Interviewer: The target is the plasmid stabilization system protein ParE from unclassified Parabacteroides: MARRIVWTQNANLTLKDTLLYFRKRNGNNKYSRQLYDKFNEILLLVAQSPTIGGQTEIDNVRYIIPHPDYMIFYQYDTRKITVLTLWDCRQDPNRLKTKNS

The starting nanobody, numbered sequentially, is: QVQLVESGGGLVQPGGSLRLSCAASGFISKNGVIGWYRQAPGKQRELVARFPGGRIPKYADSVKGRFTISGDNAKNTVYLQMNSLKPEDTAVYYCNARQLDLRDLGESYSYWGQGTQVTVSS

Predicted starting complex, target first:
């Protein structure tokens, strides 16, 4: 039995911002629709088999990489997949905090 | 504490090959993004390759078809195989690791190595 897919408020906001960015940049919705369809396609697979995602430091939290520029982090249990966030891998690492020394 | 150490740089003739290594000390989560960046003298540091989750590489257009990123999880090491090297590939190559804070999804962290010099000269 496939799990239902739930998006948190944060995940919906990050998705909306991502799709709007490409709509504005491209002047149309073609790429945004393709990207959204790809996200949904992979999440349907995750709903059937949540352990196909990569492991994290939290036992029931995993990720998928639906596109080279994005990771989707999700939580799962026996009844649902909860999408926690869409993480943009393109962020300039020089603008991020350093967690060393 | 995470530290990254690059190795494998050197002097090579045009058309030659080098393999760079980025060895991590300390714990690096497999849910992050490891990448290679380079900086030529007088230029800004630029992306060479991104390796999110160690699974799906993304390359800069200038290196596609010539460079390959790969990983060895048992050794906690990421590699950059550089083939068909050109003088314009001359730069210091830096390894970078980025991780999302899963307890605070608004926070991301970044770690840099000290770099390894690659010089392509006839």
């Amino acid at each position: 039995m496939a799990r239902r897919i739930v998006w948190t408020q944060n995940a919906n906001l990050t998705l909306k911002d991502t799709l709007l960015y490409f709509r504005k940049r491209n002047g149309n919705n073609k790429y945004s629709r393709q990207l959204y369809d790809k996200f949904n396609e992979i999440l349907l697979l995750v709903a059937q088999s949540p352990t196909i995602g990569g492991q994290t430091e939290i036992d029931n939290v995993r990720y998928i990489i639906p596109h080279p520029d994005y990771m989707i982090f999700y939580q799962y249990d026996t009844r649902k997949i909860t999408v926690l966030t869409l993480w943009d891998c393109r962020q300039d690492p020089n603008r991020l905090k350093t967690k060393n020394s | 504490q995470v530290q990254l150490v690059e190795s494998g740089g050197g002097l090579v003739q045009p058309g030659g090959s080098l393999r760079l290594s980025c060895a991590a000390s300390g714990f690096i989560s497999k849910n992050g993004v490891i990448g290679w960046y380079r900086q030529a003298p007088g230029k800004q540091r630029e992306l060479v390759a991104r390796f999110p989750g160690g699974r799906i590489p993304k390359y800069a257009d200038s290196v596609k078809g010539r460079f390959t990123i790969s990983g060895d999880n048992a050794k906690n090491t990421v590699y950059l195989q550089m083939n068909s090297l050109k003088p314009e590939d001359t730069a210091v190559y830096y390894c970078n690791a980025r991780q999302l804070d899963l307890r605070d999804l608004g926070e991301s962290y970044s770690y840099w190595g000290q770099g390894t010099q690659v010089t392509v000269s006839s």

Designer: All structures and binding outcomes here are computational predictions, with no measurements behind them.

Interviewer: In the nanobody's CDR3, S108 hydrogen-bonds to target W87 and rests against L96. What does S108A do?

Designer: Computed binding holds level, and we keep serine. Alanine packs against W87 without the hydrogen bond, suggesting the hydroxyl is dispensable.

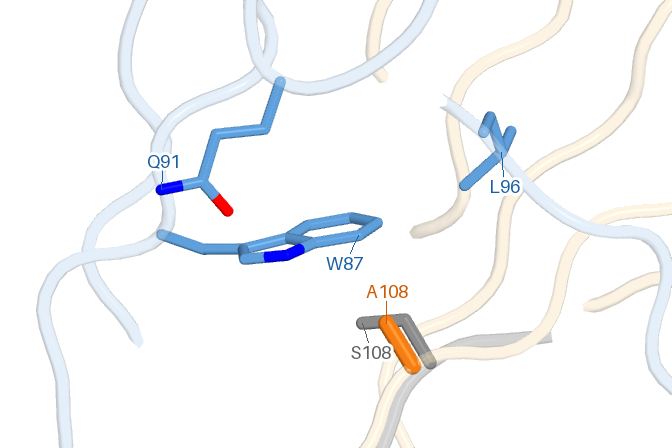
S108A near target W87, Q91 and L96, with the old side chain gray, the new orange and the target blue. Only one of the repeated predictions is pictured each time, with dashes for its possible hydrogen bonds; only those that persist from model to model count as bonds in the text.

Interviewer: And S110D? This CDR3 serine touches target L96 and hydrogen-bonds to the backbone of P93 and K97.

Designer: Computed binding goes up, making this the working design. Aspartate only grazes target Q91, while binder Q44 gains a hydrogen bond to target N94. The acid may suit this basic stretch, but the contacts offer no clear explanation.

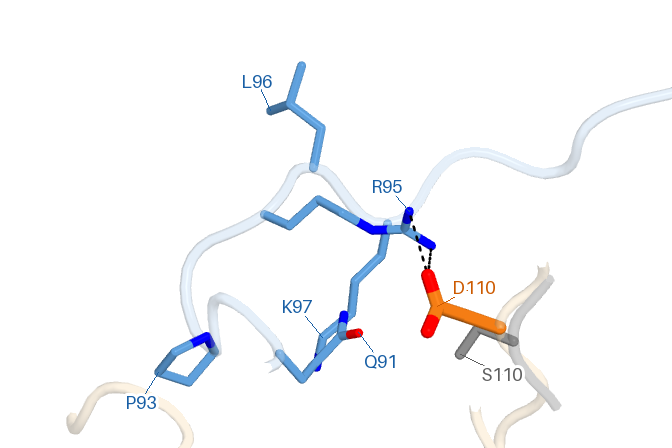
S110D near target Q91, P93, R95, L96 and K97.

Interviewer: Next come S29K and L102K. S29, in CDR1, has no steady partner; L102, in CDR3, lies against target T56, E57, I58 and F73.

Designer: The pair is predicted to destabilize the complex and is dropped. The binder shifts, K29 finds no partner, and K102 retains only I58. A charge probably fits that largely nonpolar patch poorly, though neither replacement is isolated.

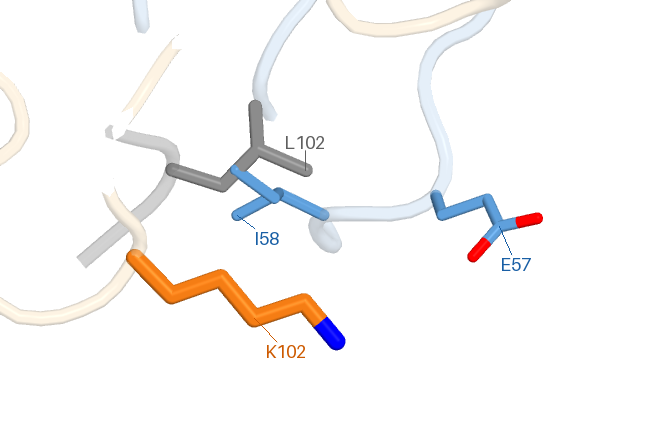
L102K near target E57 and I58, with the old binder overlaid on the new pose.

Interviewer: What about K30R, N31S and I56S? In CDR1, K30 makes a backbone hydrogen bond to target Y63, and N31 touches T56, Y63 and F73. In CDR2, I56 meets target I65 and P68.

Designer: This is a better predicted binder and becomes the working design. R30 adds packing against target Q55 and T56 and a backbone hydrogen bond to E57. S31 keeps both aromatic partners, while S56 only brushes I65. Arginine's broader reach may help, but the three share the credit.

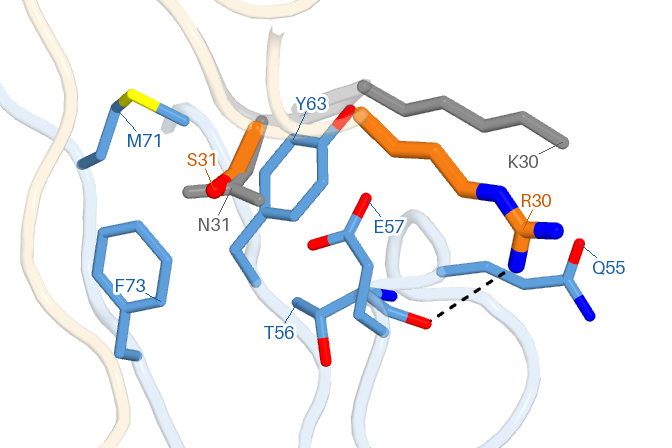
K30R and N31S near target Q55, T56, E57, Y63 and F73.

Interviewer: Now F27H, R50H and S108T. F27, in CDR1, touches target E57. R50, in CDR2, forms a salt bridge with target D69 and contacts C89 and R90. S108 hydrogen-bonds to W87.

Designer: Computed binding goes down sharply, so none stays. H27 hydrogen-bonds to E57, but T108 merely packs against W87, and H50 loses the salt bridge. Histidine is shorter than arginine and mostly uncharged, making it a plausible culprit.

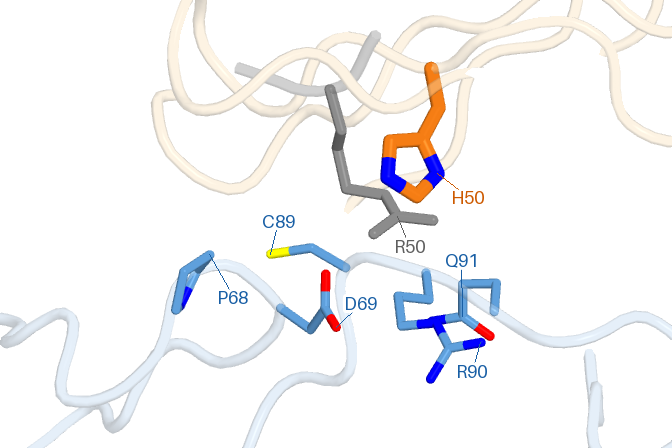
R50H near target D69, C89 and R90.

Interviewer: G53, in CDR2, just grazes target Y63. How does G53S fare?

Designer: It is a much poorer predicted binder, and glycine stays. Serine finds no steady partner, the pose moves, and binder S29 and R30 lose their hydrogen bonds to target E57. The loop may need glycine's flexibility or small size.

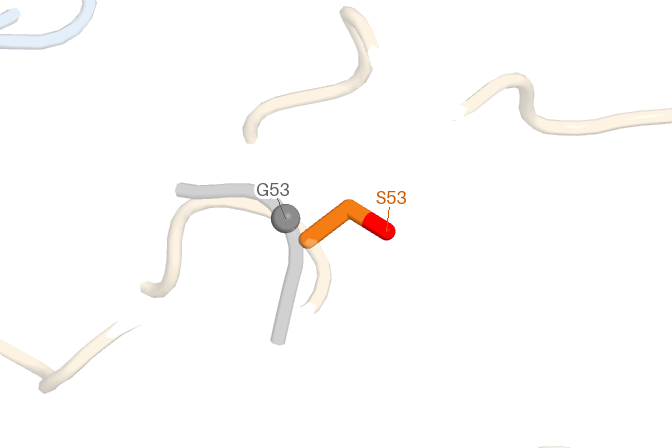
G53S, with the old binder overlaid on the new pose and no target residue close enough to draw.

Interviewer: What of G106S with E107I? Neither CDR3 residue currently has a steady target contact.

Designer: Together they are predicted to stabilize the complex, and both enter the working design. S106 remains without a partner, while I107 lies against target K99. Isoleucine may suit the nonpolar stem of that lysine, although serine could contribute too.

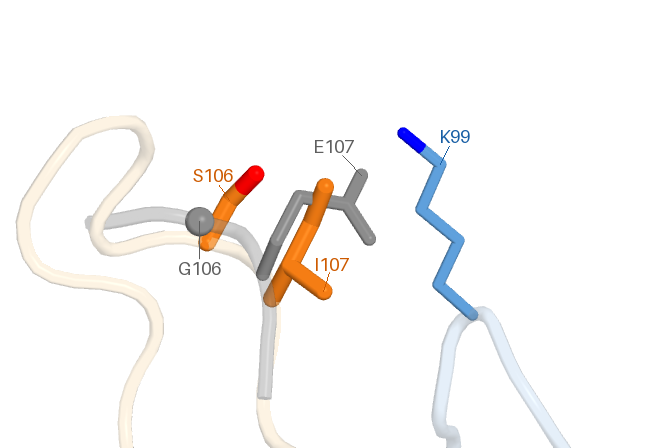
G106S and E107I near target K99.

Interviewer: S108 still hydrogen-bonds to target W87. What does S108A do in this setting?

Designer: Predicted binding is about the same, so serine remains. Alanine scarcely reaches W87, again suggesting that this bond adds little.

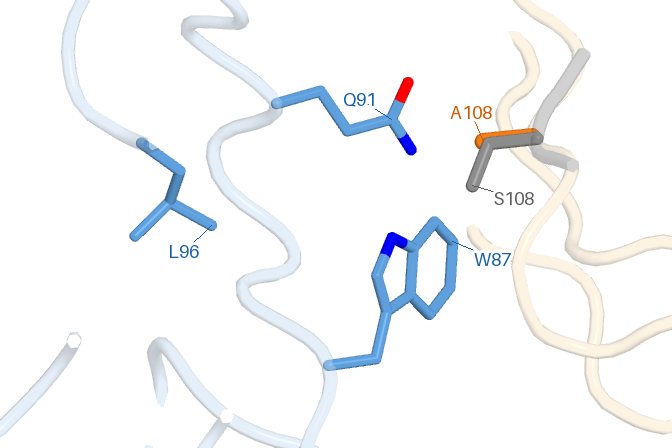
S108A near target W87, Q91 and L96.

Interviewer: And R55D, where the CDR2 arginine leans on target Y63?

Designer: Computed binding goes down, and we retain arginine. Aspartate has no steady contact, probably because a short acid cannot lie along an aromatic ring as arginine can.

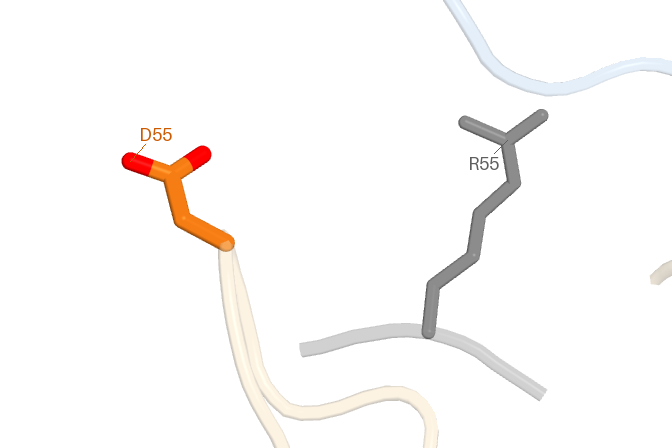
R55D, with the old binder overlaid on the new pose and no target residue close enough to draw.

Interviewer: How does G53S behave in the current working design, where glycine still skims target Y63?

Designer: It is predicted to destabilize the complex greatly and is discarded. Serine has no steady partner, and CDR1 rearranges: S29 releases target E57, while S31 trades Y63 for W87. The cost appears to be indirect.

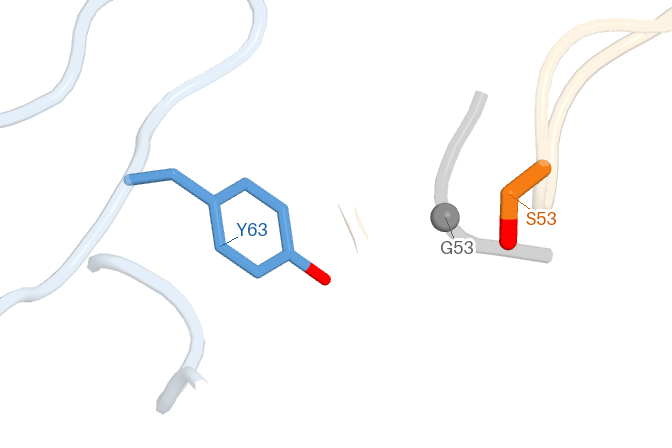
G53S near target Y63.

Interviewer: Consider P52L and G54E in CDR2. P52 sits against target I65 and M71; G54 has no steady contact.

Designer: That gives a poorer predicted binder, which we set aside. L52 adds target D69 and C89, and E54 makes a backbone hydrogen bond to Y63. However, binder R30 loses its packing against target Q55, T56 and E57, which may outweigh those gains.

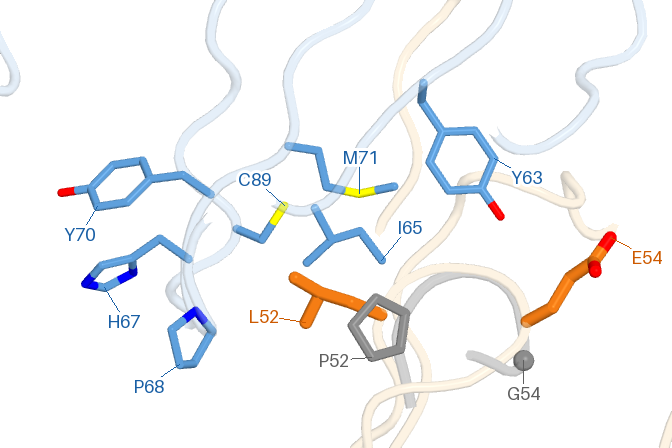
P52L and G54E near target Y63, I65, M71 and C89.

Interviewer: Suppose G53S and S108A come together, changing the glycine beside target Y63 and the serine bonded to W87?

Designer: Computed binding falls steeply, and neither is kept. A108 touches W87 and makes a backbone hydrogen bond to target K99, but S53 has no partner and the pose shifts. Their separate results point to G53S as the cause.

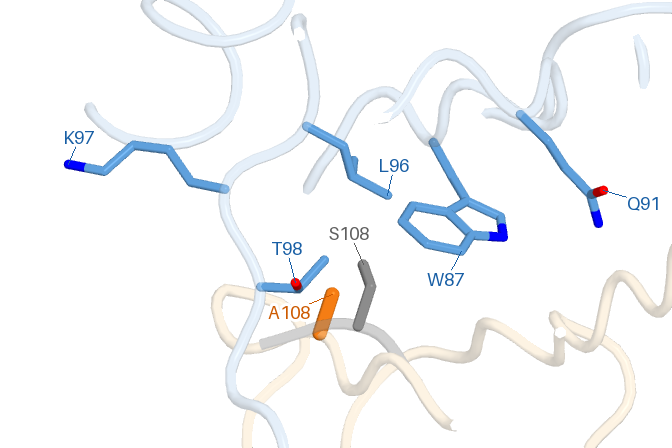
S108A near target W87, L96 and K97.

Interviewer: And G53S, G54E and S108A, covering those same Y63 and W87 contacts plus the unpartnered G54?

Designer: The design is a far poorer predicted binder and is dropped. S53 grazes target I65, E54 has no partner, and A108 skims L96 through K99. Binder R30 and R55 lose packing, so glutamate does not appear to make up for changing G53.

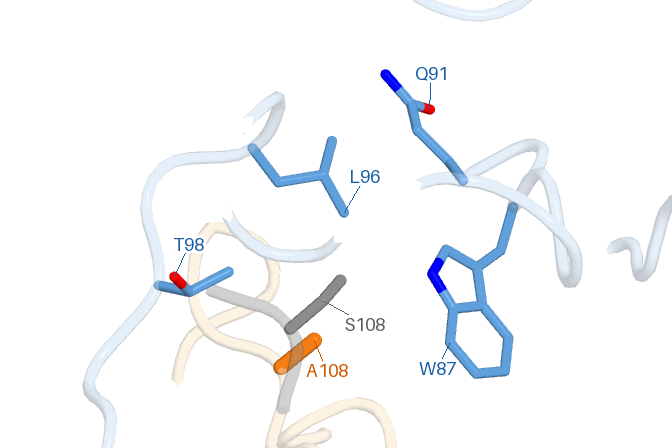
S108A near target W87, L96 and T98.

Interviewer: What about G53S, P57T and S108A? G53 borders target Y63, S108 bonds to W87, and P57, in CDR2, has no steady contact.

Designer: Computed binding goes down, and the working design stands. S53 brushes target I65, T57 has no partner, and A108 bonds to the K99 backbone. The drop is milder than with the other S53 designs. Perhaps removing proline lets the loop adjust, but the contacts don't show why.

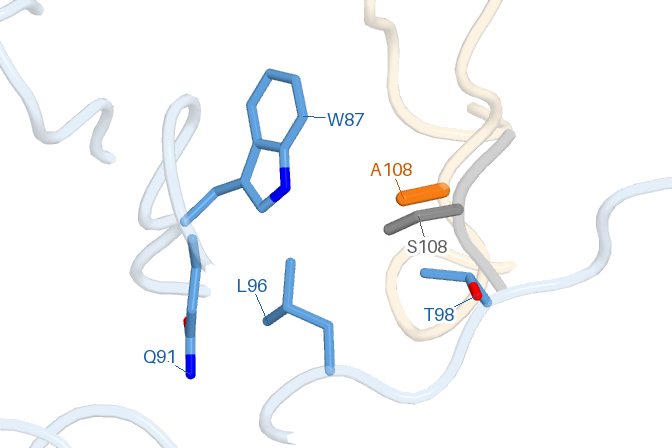
S108A near target W87, Q91 and T98.

Interviewer: Next are F27P, S29R and Y111E. F27 packs against target E57, S29 hydrogen-bonds to it, and Y111, in CDR3, has no steady partner.

Designer: They are predicted to destabilize the complex severely, so we keep none. P27 and E111 make no steady contact, and R29 hardly reaches E57 despite its opposite charge. Binder R30 also loses its bond there, suggesting a disrupted CDR1.

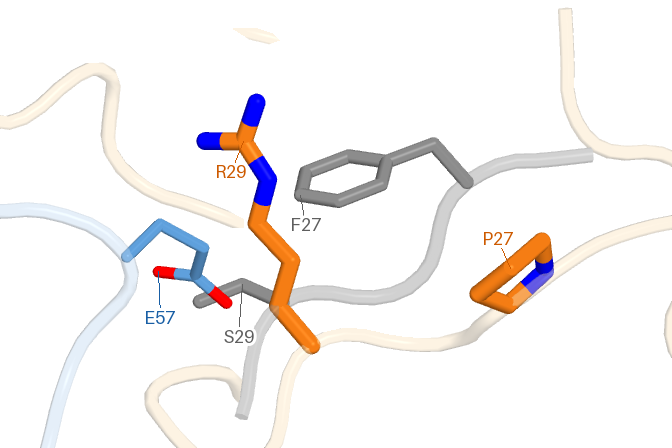
F27P and S29R near target E57.

Interviewer: I107 rests on target K99. What happens with I107Y?

Designer: Computed binding drops a long way, and isoleucine stays. Tyrosine reaches both K97 and K99 on the target, but the binder shifts, and CDR1 loses contacts with Q55, T56 and E57. The ring may be too bulky for the previous pose.

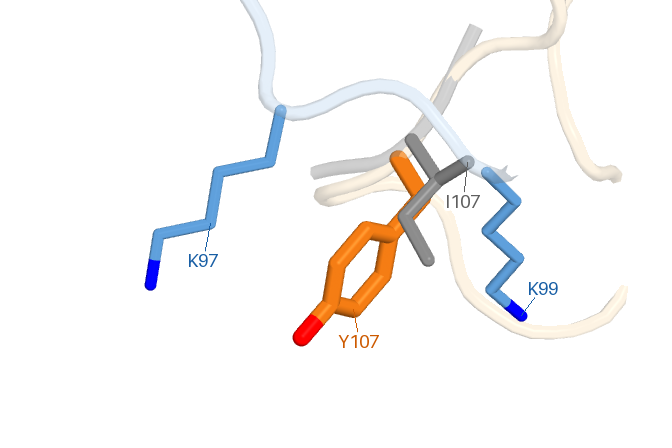
I107Y near target K97 and K99.

Interviewer: How about R50K? The arginine pairs with target D69 and lies against R90.

Designer: Lysine makes a much poorer predicted binder and is not adopted. It hydrogen-bonds to the R90 backbone, but the salt bridge disappears and the pose changes. Charge alone seems insufficient: pairing with D69 probably needs arginine's reach and forked tip.

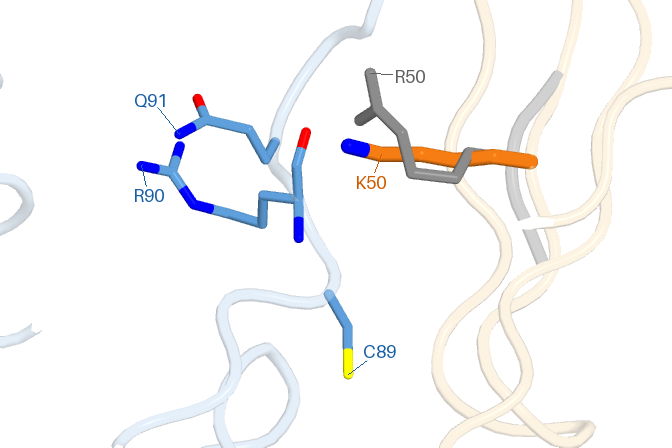
R50K near target C89, R90 and Q91, with the old binder overlaid on the new pose.

Interviewer: Take R98K, L100G and I107G in CDR3. R98 touches target W87 and hydrogen-bonds to the backbone of C89, R90 and Q91. L100 meets target F73 and W87, and I107 meets K99.

Designer: Computed binding plunges, and all are discarded. The binder cannot be placed reliably, so its new contacts are unknown. Lysine offers fewer hydrogen bonds and glycines remove nonpolar surface, either of which could matter.

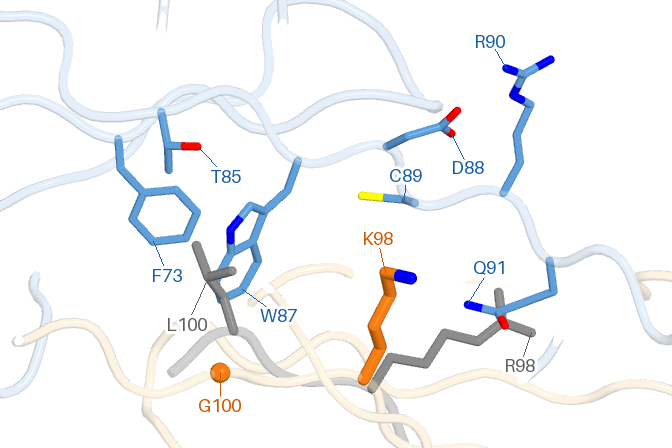
R98K and L100G near target F73, W87, C89, R90 and Q91.

Interviewer: And R50P, L102I and Y111H? R50 contacts target D69 and R90, L102 covers T56, I58 and F73, and Y111 has no steady partner.

Designer: This combination is predicted to destabilize the complex heavily and is dropped. Its placement is too uncertain to read contacts from. Proline cannot form the D69 salt bridge, though the other replacements may share the blame.

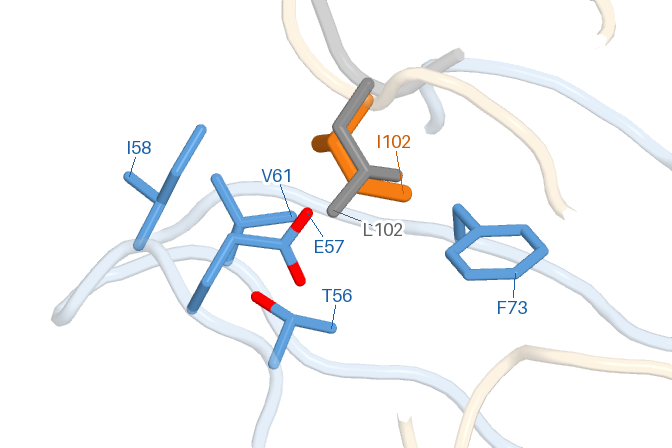
L102I near target T56, I58 and F73.

Interviewer: Which design comes out best overall?

Designer: The one carrying K30R, N31S, I56S, G106S, E107I and S110D. It is a far better predicted binder than the start, with moderate confidence in its interface: QVQLVESGGGLVQPGGSLRLSCAASGFISRSGVIGWYRQAPGKQRELVARFPGGRSPKYADSVKGRFTISGDNAKNTVYLQMNSLKPEDTAVYYCNARQLDLRDLSISYDYWGQGTQVTVSS

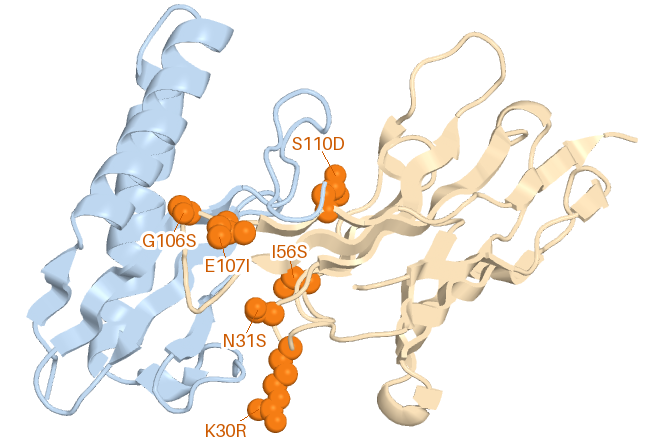
The final complex, with the target pale blue, the binder pale orange and side chains changed from the start as orange spheres.

Interviewer: What does this target want from a binder?

Designer: The predictions favor arginine at binder position 50 to pair with target D69, arginine at 55 against Y63, and glycine at 53. They also favor aspartate at 110 and isoleucine over tyrosine at 107, beside target K99, while 108 accepts serine or alanine.

With less certainty, since these changed only in groups, they favor F27, S29 and R30 around target E57, R98 bonding to the target backbone from C89 to Q91, and leucines at 100 and 102 covering target W87, F73 and I58.

They argue against replacing R50, even with lysine, or putting serine at 53, an acid at 55 and probably a charge at 102. Extra local contacts are not favored when they cost CDR1 its hold on target Q55, T56 and E57.